# A minibinder along the exposed strand of HisH

An arginine stood out at this site, on a target loop just ahead of an exposed beta strand, where a helix, a loop and a strand of the binder all met it. The target was imidazole glycerol phosphate synthase subunit HisH from Alphaproteobacteria, and the binder was a 67-residue minibinder. All structures and binding effects described here were computed, not measured.

Target sequence: MLPGVGAFASAMRALSAVPGMIGTLEASVREKGRPFLGVCVGMQLMAETGEEHGTTRGLGWCKGTVRALAPRPELKVPHMGWNDVRPTAPHPLIAPGEAYFLHSFAYDGSDVLAETDHGGPVAAAIGRDNMVGVQFHPEKSQRYGLALLERFIAWRP

Starting binder: GKVDKLMKYQKDQLLKPDAEMNIIIADKNMSLKDAKALAKMMEEAKKSKGLPDIKYAIIPLPDEEKQ

Modelled complex:
């Protein structure tokens, strides 16, 4: 029920249960181009699918799938704590720095904006056009998180 | 539940015409305390950037908070 047990499916079900919610998000983000930020699970829902106890369709805004991190003896899951954010290319919102991560699933796909390292590269941010998602928690990332939100409110993509 | 009501409220805000609005979908595990912290940081960001009129909608996802 926590991360690693149906978080993606539960979140999509909750959005679907509110009449018109997903359609309104599509209209606002895709049609009107309003700037969008997904946080942690909110980022993951941007993917096409989530693989948990089965396959759940996400919002489908970014190409790819959300899958569980694979634990190893020296690699704890959830990925928890401060870690690097390393942009793959310059982006208006995503700067190099350190942020606080707490997650058991990760995005696997082509729309990666930044990576972190947790037994190999893990997507720290994803996005395209007017849409950005971050795997970390800006509200727990102190100055780095505030700076991200400062760039976000000023962002006119 | 309370999350459902907040989602409906935020959906109604998104339906308003002509508003500049930045949209955030929050983490499933975000406690009420953390959601308030995010909102507080958004207000700090508005002040820092000199953009007091920018509106935003934070759409919560249901979470299970440990006791």
């Amino acid at each position: 029920m926590l991360p690693g047990v149906g978080a993606f499916a539960s979140a999509m079900r909750a959005l679907s249960a509110v009449p018109g919610m997903i359609g309104t998000l599509e209209a606002s983000v895709r049609e009107k181009g309003r700037p969008f930020l997904g946080v942690c699970v909110g980022m993951q829902l941007m993917a096409e699918t989530g693989e948990e106890h089965g396959t759940t369709r996400g919002l489908g805004w970014c190409k790819g799938t959300v899958r569980a991190l694979a634990p190893r003896p020296e690699l704890k899951v959830p990925h928890m704590g401060w870690n690097d954010v390393r942009p793959t290319a310059p982006h208006p919102l995503i700067a190099p720095g350190e942020a606080y991560f707490l997650h058991s699933f990760a995005y696997d796909g082509s729309d990666v904006l930044a990576e972190t390292d947790h037994g190999g590269p893990v997507a720290a941010a994803i996005g395209r056009d007017n849409m950005v998602g971050v795997q970390f928690h800006p509200e727990k990332s102190q100055r780095y998180g505030l700076a991200l939100l400062e760039r976000f409110i000023a962002w006119r993509p | 539940g309370k999350v459902d009501k907040l989602m409906k409220y935020q959906k109604d805000q998104l339906l308003k015409p002509d508003a500049e609005m930045n949209i955030i979908i929050a983490d499933k595990n975000m406690s009420l305390k953390d959601a308030k912290a995010l909102a507080k940081m958004m207000e700090e960001a508005k002040k820092s950037k000199g953009l007091p009129d920018i509106k935003y909608a934070i759409i919560p996802l249901p979470d299970e908070e440990k006791q």

The arginine was Arg34. Beside it, the binder's first strand paired with the target backbone from Pro35 to Val39. Its first helix lay against target Ala14 through Thr24, and its second ran from Pro138 to Ile153. Each candidate was made from the working design, the best one so far, and compared with it.

## The second helix and the loops flanking the strand

The first candidate had isoleucine in place of Met42, which rested against target Leu149 and Ile153. In predicted binding, it was neither a gain nor a loss, so methionine stayed. Isoleucine reached only Leu149, suggesting that this position's contact with Ile153 was dispensable.

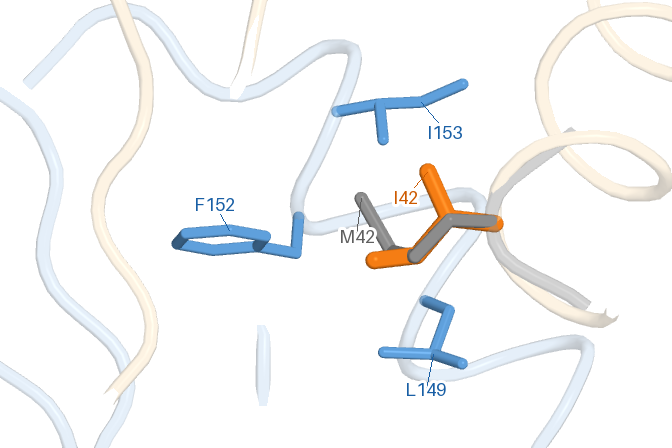
Isoleucine (orange) in place of Met42 (gray), with target Leu149, Phe152 and Ile153 in blue. Throughout, dashed lines are the polar contacts of just the one model drawn; the text follows the consensus of the predictions, so the two can differ.

Next came alanine in place of Asn29, a loop residue without a lasting target contact. Binding was predicted to be about unchanged, and the mutation was set aside. Alanine found no partner either, so the amide apparently contributed little.

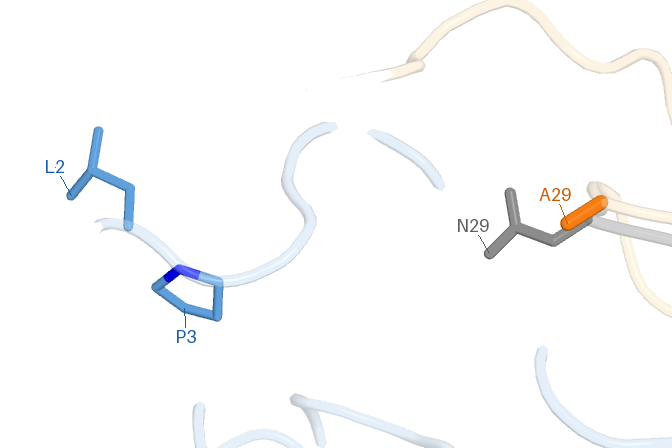
Alanine in place of Asn29, with target Leu2 and Pro3.

Histidine in place of Met21 changed a loop residue that leaned on target Arg34. Per the model, this probably raised affinity, and it became the working design. His21 and Glu20 now made backbone hydrogen bonds with Arg34, while those from binder Leu14 and Ala19 disappeared. A better-seated loop may explain the gain.

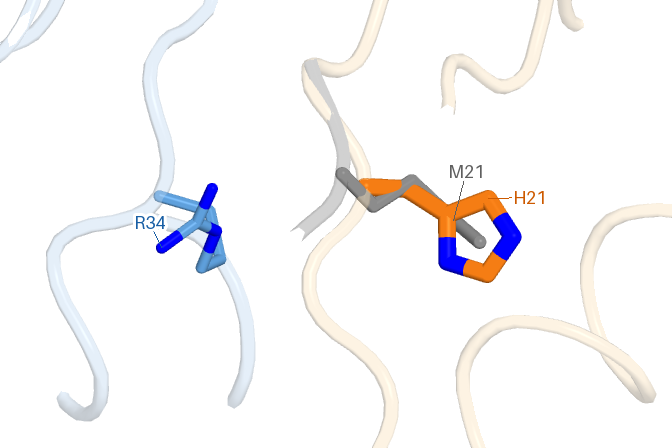
Histidine in place of Met21, beside target Arg34.

Glutamate in place of Asn29, which had no steady partner, was a large step backward in predicted binding. Glutamate made no lasting contact either, but binder Glu20 and His21 lost their bonds to Arg34. The local contacts did not explain this distant effect.

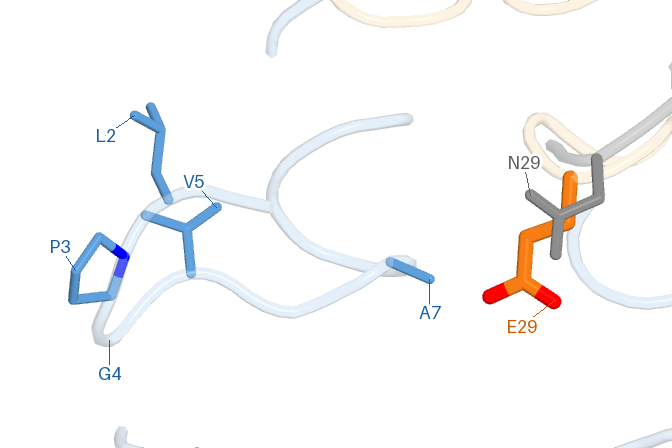
Glutamate in place of Asn29, with target Leu2 through Val5 and Ala7.

## The paired strand and its approaches

One candidate combined alanine in place of Lys8, which grazed target Val18, with lysine in place of Ile25, which nestled against target Leu25, Phe36 and Gly42 and paired with Leu37 and Val39. Together they were predicted to weaken binding. Ala8 had no steady partner, while Lys25 touched Val39, hydrogen-bonded to His137 and formed a salt bridge with Glu139. The binder shifted and lost its pairing there, perhaps because a charge suited that hydrophobic patch poorly, though neither mutation was tested alone.

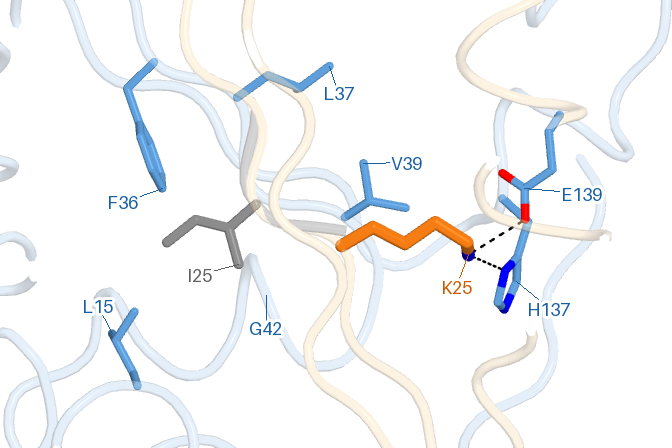
Lysine in place of Ile25, with target Phe36, Val39, His137 and Glu139.

Isoleucine in place of Asn22 came together with glutamate in place of the unengaged Asn29. Asn22 had touched target Pro35 and Phe152, hydrogen-bonding to the latter's backbone. The pair probably lowered affinity, according to the model. Ile22, which cannot make a side-chain hydrogen bond, only brushed those residues. Still, Glu29 alone had cost more, so isoleucine could not be blamed.

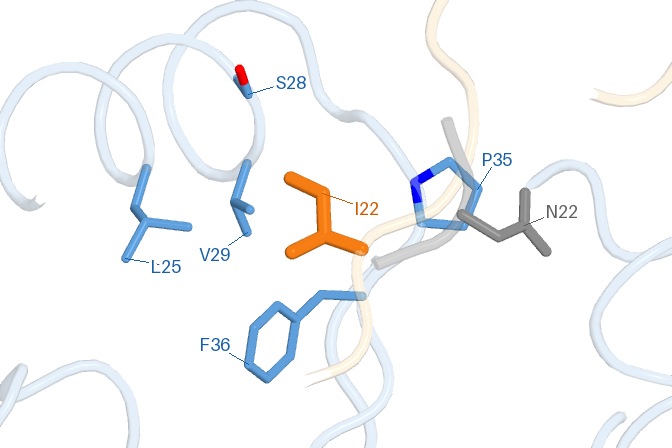
Isoleucine in place of Asn22 near target Pro35 and Phe36, with the old binder overlaid on the new pose.

Tyrosine in place of Asp27 was paired with aspartate in place of Glu44. Asp27 had contacted target Cys40 and His137 and bonded to the backbones of Val39 and Val41, while Glu44 lay against Leu146. For modelled binding, this was a major setback. Tyr27 merely skimmed Val39 and Val41, as Asp44 did Leu146. The ring may have been too bulky, but the two effects were not separated.

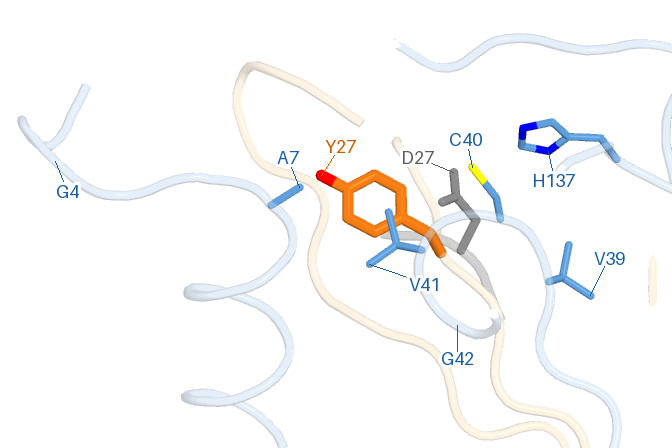
Tyrosine in place of Asp27, with target Val39, Cys40, Val41 and His137.

Another candidate carried aspartate in place of Glu20, which had a backbone hydrogen bond with target Arg34, and threonine in place of Asp63, which had no stable contact. It was predicted to strengthen binding, and both mutations were carried forward. Asp20 kept the bond, Thr63 remained free, and binder Tyr56 gained contact with target Ile153. These contacts did not reveal which mutation helped.

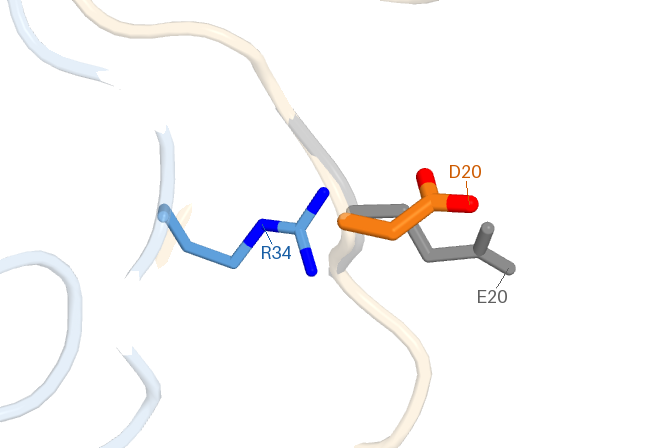
Aspartate in place of Glu20, beside target Arg34.

Alanine in place of binder Leu15 shortened a first-helix side chain resting on target Thr24. By the model's estimate, affinity probably did not change, and leucine was retained. Alanine scarcely reached Thr24, but new contacts from binder Lys11 and Pro17 may have compensated.

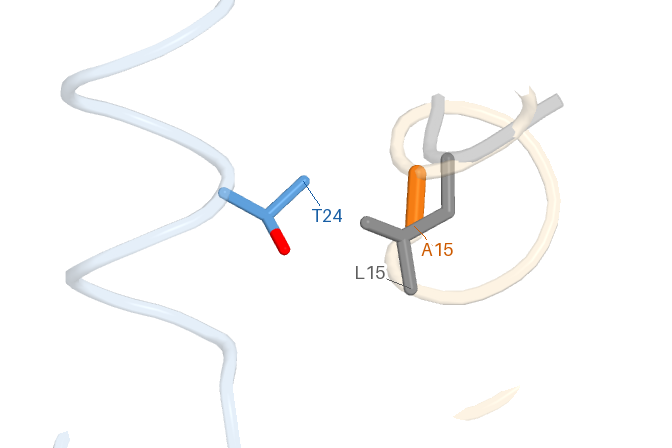
Alanine in place of binder Leu15, opposite target Thr24.

Glycine in place of Ala26 altered a residue just past the strand, in light contact with target Val39 and Gly42. Predicted binding took a step backward. Glycine kept those faint contacts, but binder Asp27 lost its backbone pairing with Val39, plausibly through added flexibility.

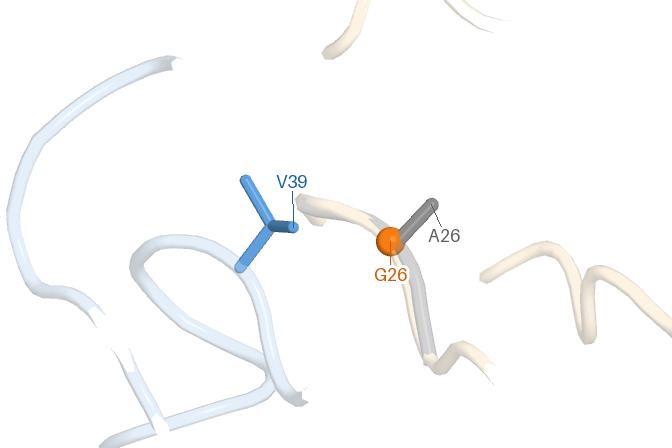
Glycine in place of Ala26, near target Val39.

Threonine in place of Ile23 changed a strand residue that paired with target Pro35 and Leu37 and pressed against Phe36. Binding was predicted to weaken sharply. Thr23 lost the pairing and only grazed Pro35 and Phe152, suggesting that hydrophobic packing had helped hold the backbones together.

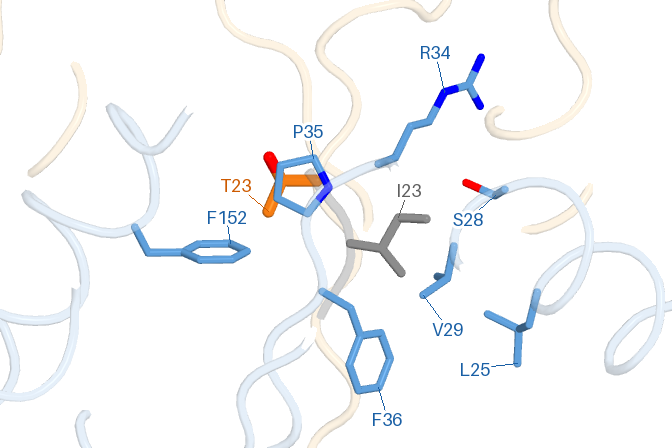
Threonine in place of Ile23, with target Arg34, Pro35, Phe36 and Phe152.

## The outer loops and the polar rim

Glutamate in place of Ile54 put a charge where a binder loop met target Ile153. The model pointed to much lower affinity. Glu54 still touched Ile153 and added a salt bridge to Arg156, which probably could not repay the cost of stripping water from a carboxylate beside a hydrophobic surface.

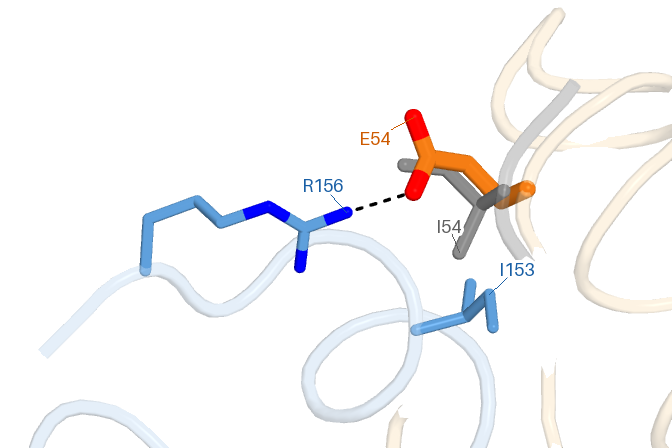
Glutamate in place of Ile54, with target Ile153 and Arg156.

Glycine in place of Pro17, a loop residue just within reach of target Lys32, was a large loss in computed binding. Gly17 gained a backbone hydrogen bond with Arg34 while binder Asp20 lost its own. Proline's rigidity had likely organized this loop.

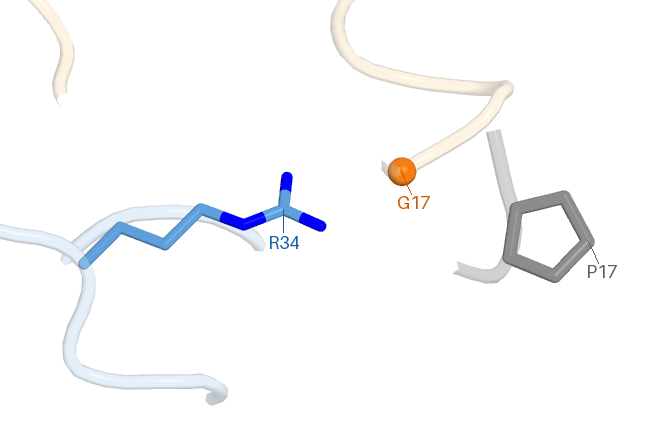
Glycine in place of Pro17 near target Arg34, with the old binder overlaid on the new pose.

Glycine in place of Asp27 was then combined with glutamate in place of Ile54. The aspartate had engaged target Val39 through Val41 and His137, and the isoleucine Ile153. Much weaker binding was predicted. Gly27 kept only the Val39 pairing, and Glu54 again met Ile153 and Arg156. Glu54 had been very costly alone, leaving glycine's share unclear.

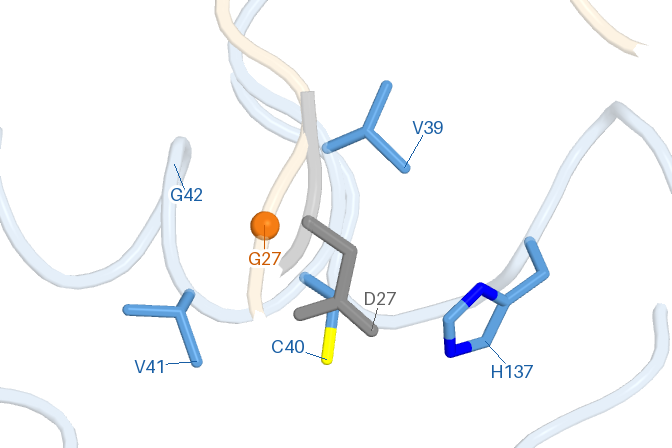
Glycine in place of Asp27, with target Val39 through Gly42 and His137.

Glutamate in place of Lys28 reversed the charge of a loop residue that lay against target Ala7 and Val41 and hydrogen-bonded to Ser10. In the model, affinity probably fell. Glu28 held no steady contact, and neighboring Asp27 lost its Val39 pairing. Lysine's long aliphatic stem and amino group may both have anchored the loop.

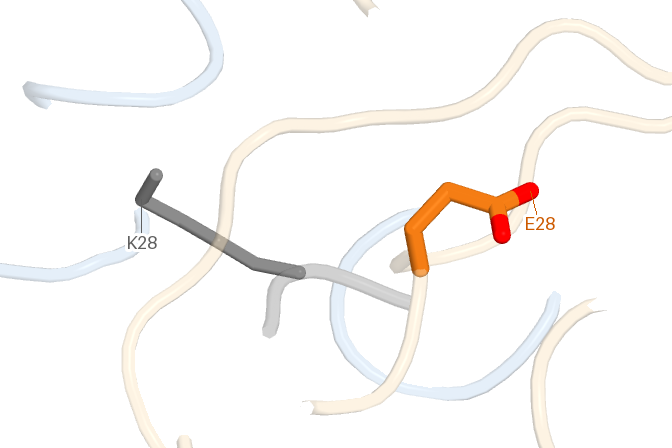
Glutamate in place of Lys28, with the old binder overlaid on the new pose.

Glycine in place of Asp27 was also tried alone, removing the side chain beside target Cys40, Val41 and His137. It fell short of the working design in predicted binding. Only the Val39 pairing survived, and binder Lys28 let go of Ala7 and Val41. Together with the tyrosine candidate, this suggested a niche for a compact polar side chain.

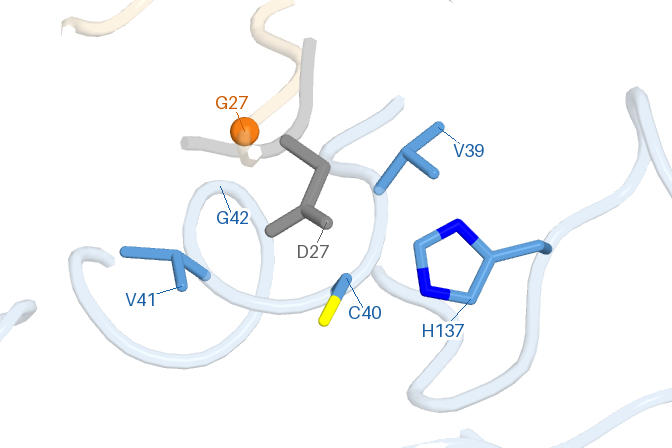
Glycine in place of Asp27, beside target Val39, Cys40, Val41 and His137.

Glutamine in place of Asp34 neutralized a second-helix residue that sat against the like-charged target Glu139 and formed a salt bridge with Lys140. This was predicted to weaken binding. Gln34 hardly touched either, so the bridge had probably outweighed the repulsion.

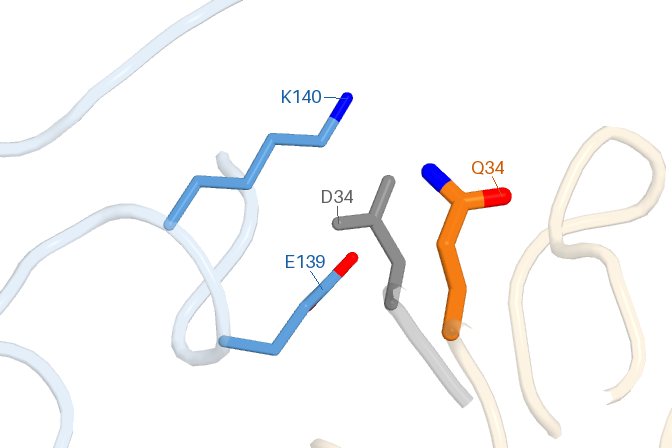
Glutamine in place of binder Asp34, with target Glu139 and Lys140.

## The interface as a whole

The best design carried aspartate in place of Glu20, histidine in place of Met21 and threonine in place of Asp63. It was predicted to bind far better than the starting binder, with a confidently modelled interface.

Final binder: GKVDKLMKYQKDQLLKPDADHNIIIADKNMSLKDAKALAKMMEEAKKSKGLPDIKYAIIPLPTEEKQ

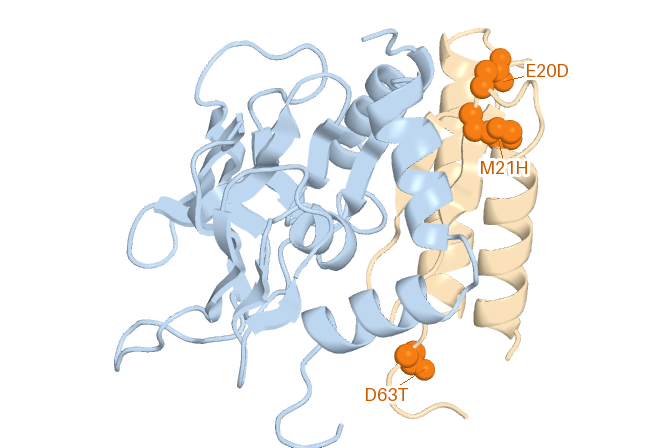
The final complex, with the target pale blue, the binder pale orange and the changed side chains as orange spheres.

The predictions favored a paired strand backed by hydrophobic side chains, with binder Ile23 and Ile25 against target Phe36. Beyond the strand, they favored alanine over glycine at 26, a compact aspartate at 27, lysine at 28, and an acid at 34 facing target Lys140. Near target Arg34 they preferred a loop holding Pro17 and His21, with Asp20 supported only alongside Thr63. Against target Ile153, they favored a nonpolar residue at 54.

Binder positions 15 and 42 each tolerated another nonpolar side chain. The changes to avoid, by these predictions, were glycine in the loops flanking the strand, glutamate at 28 or 29, and polar or charged groups on the hydrophobic contacts, even where they offered a new salt bridge.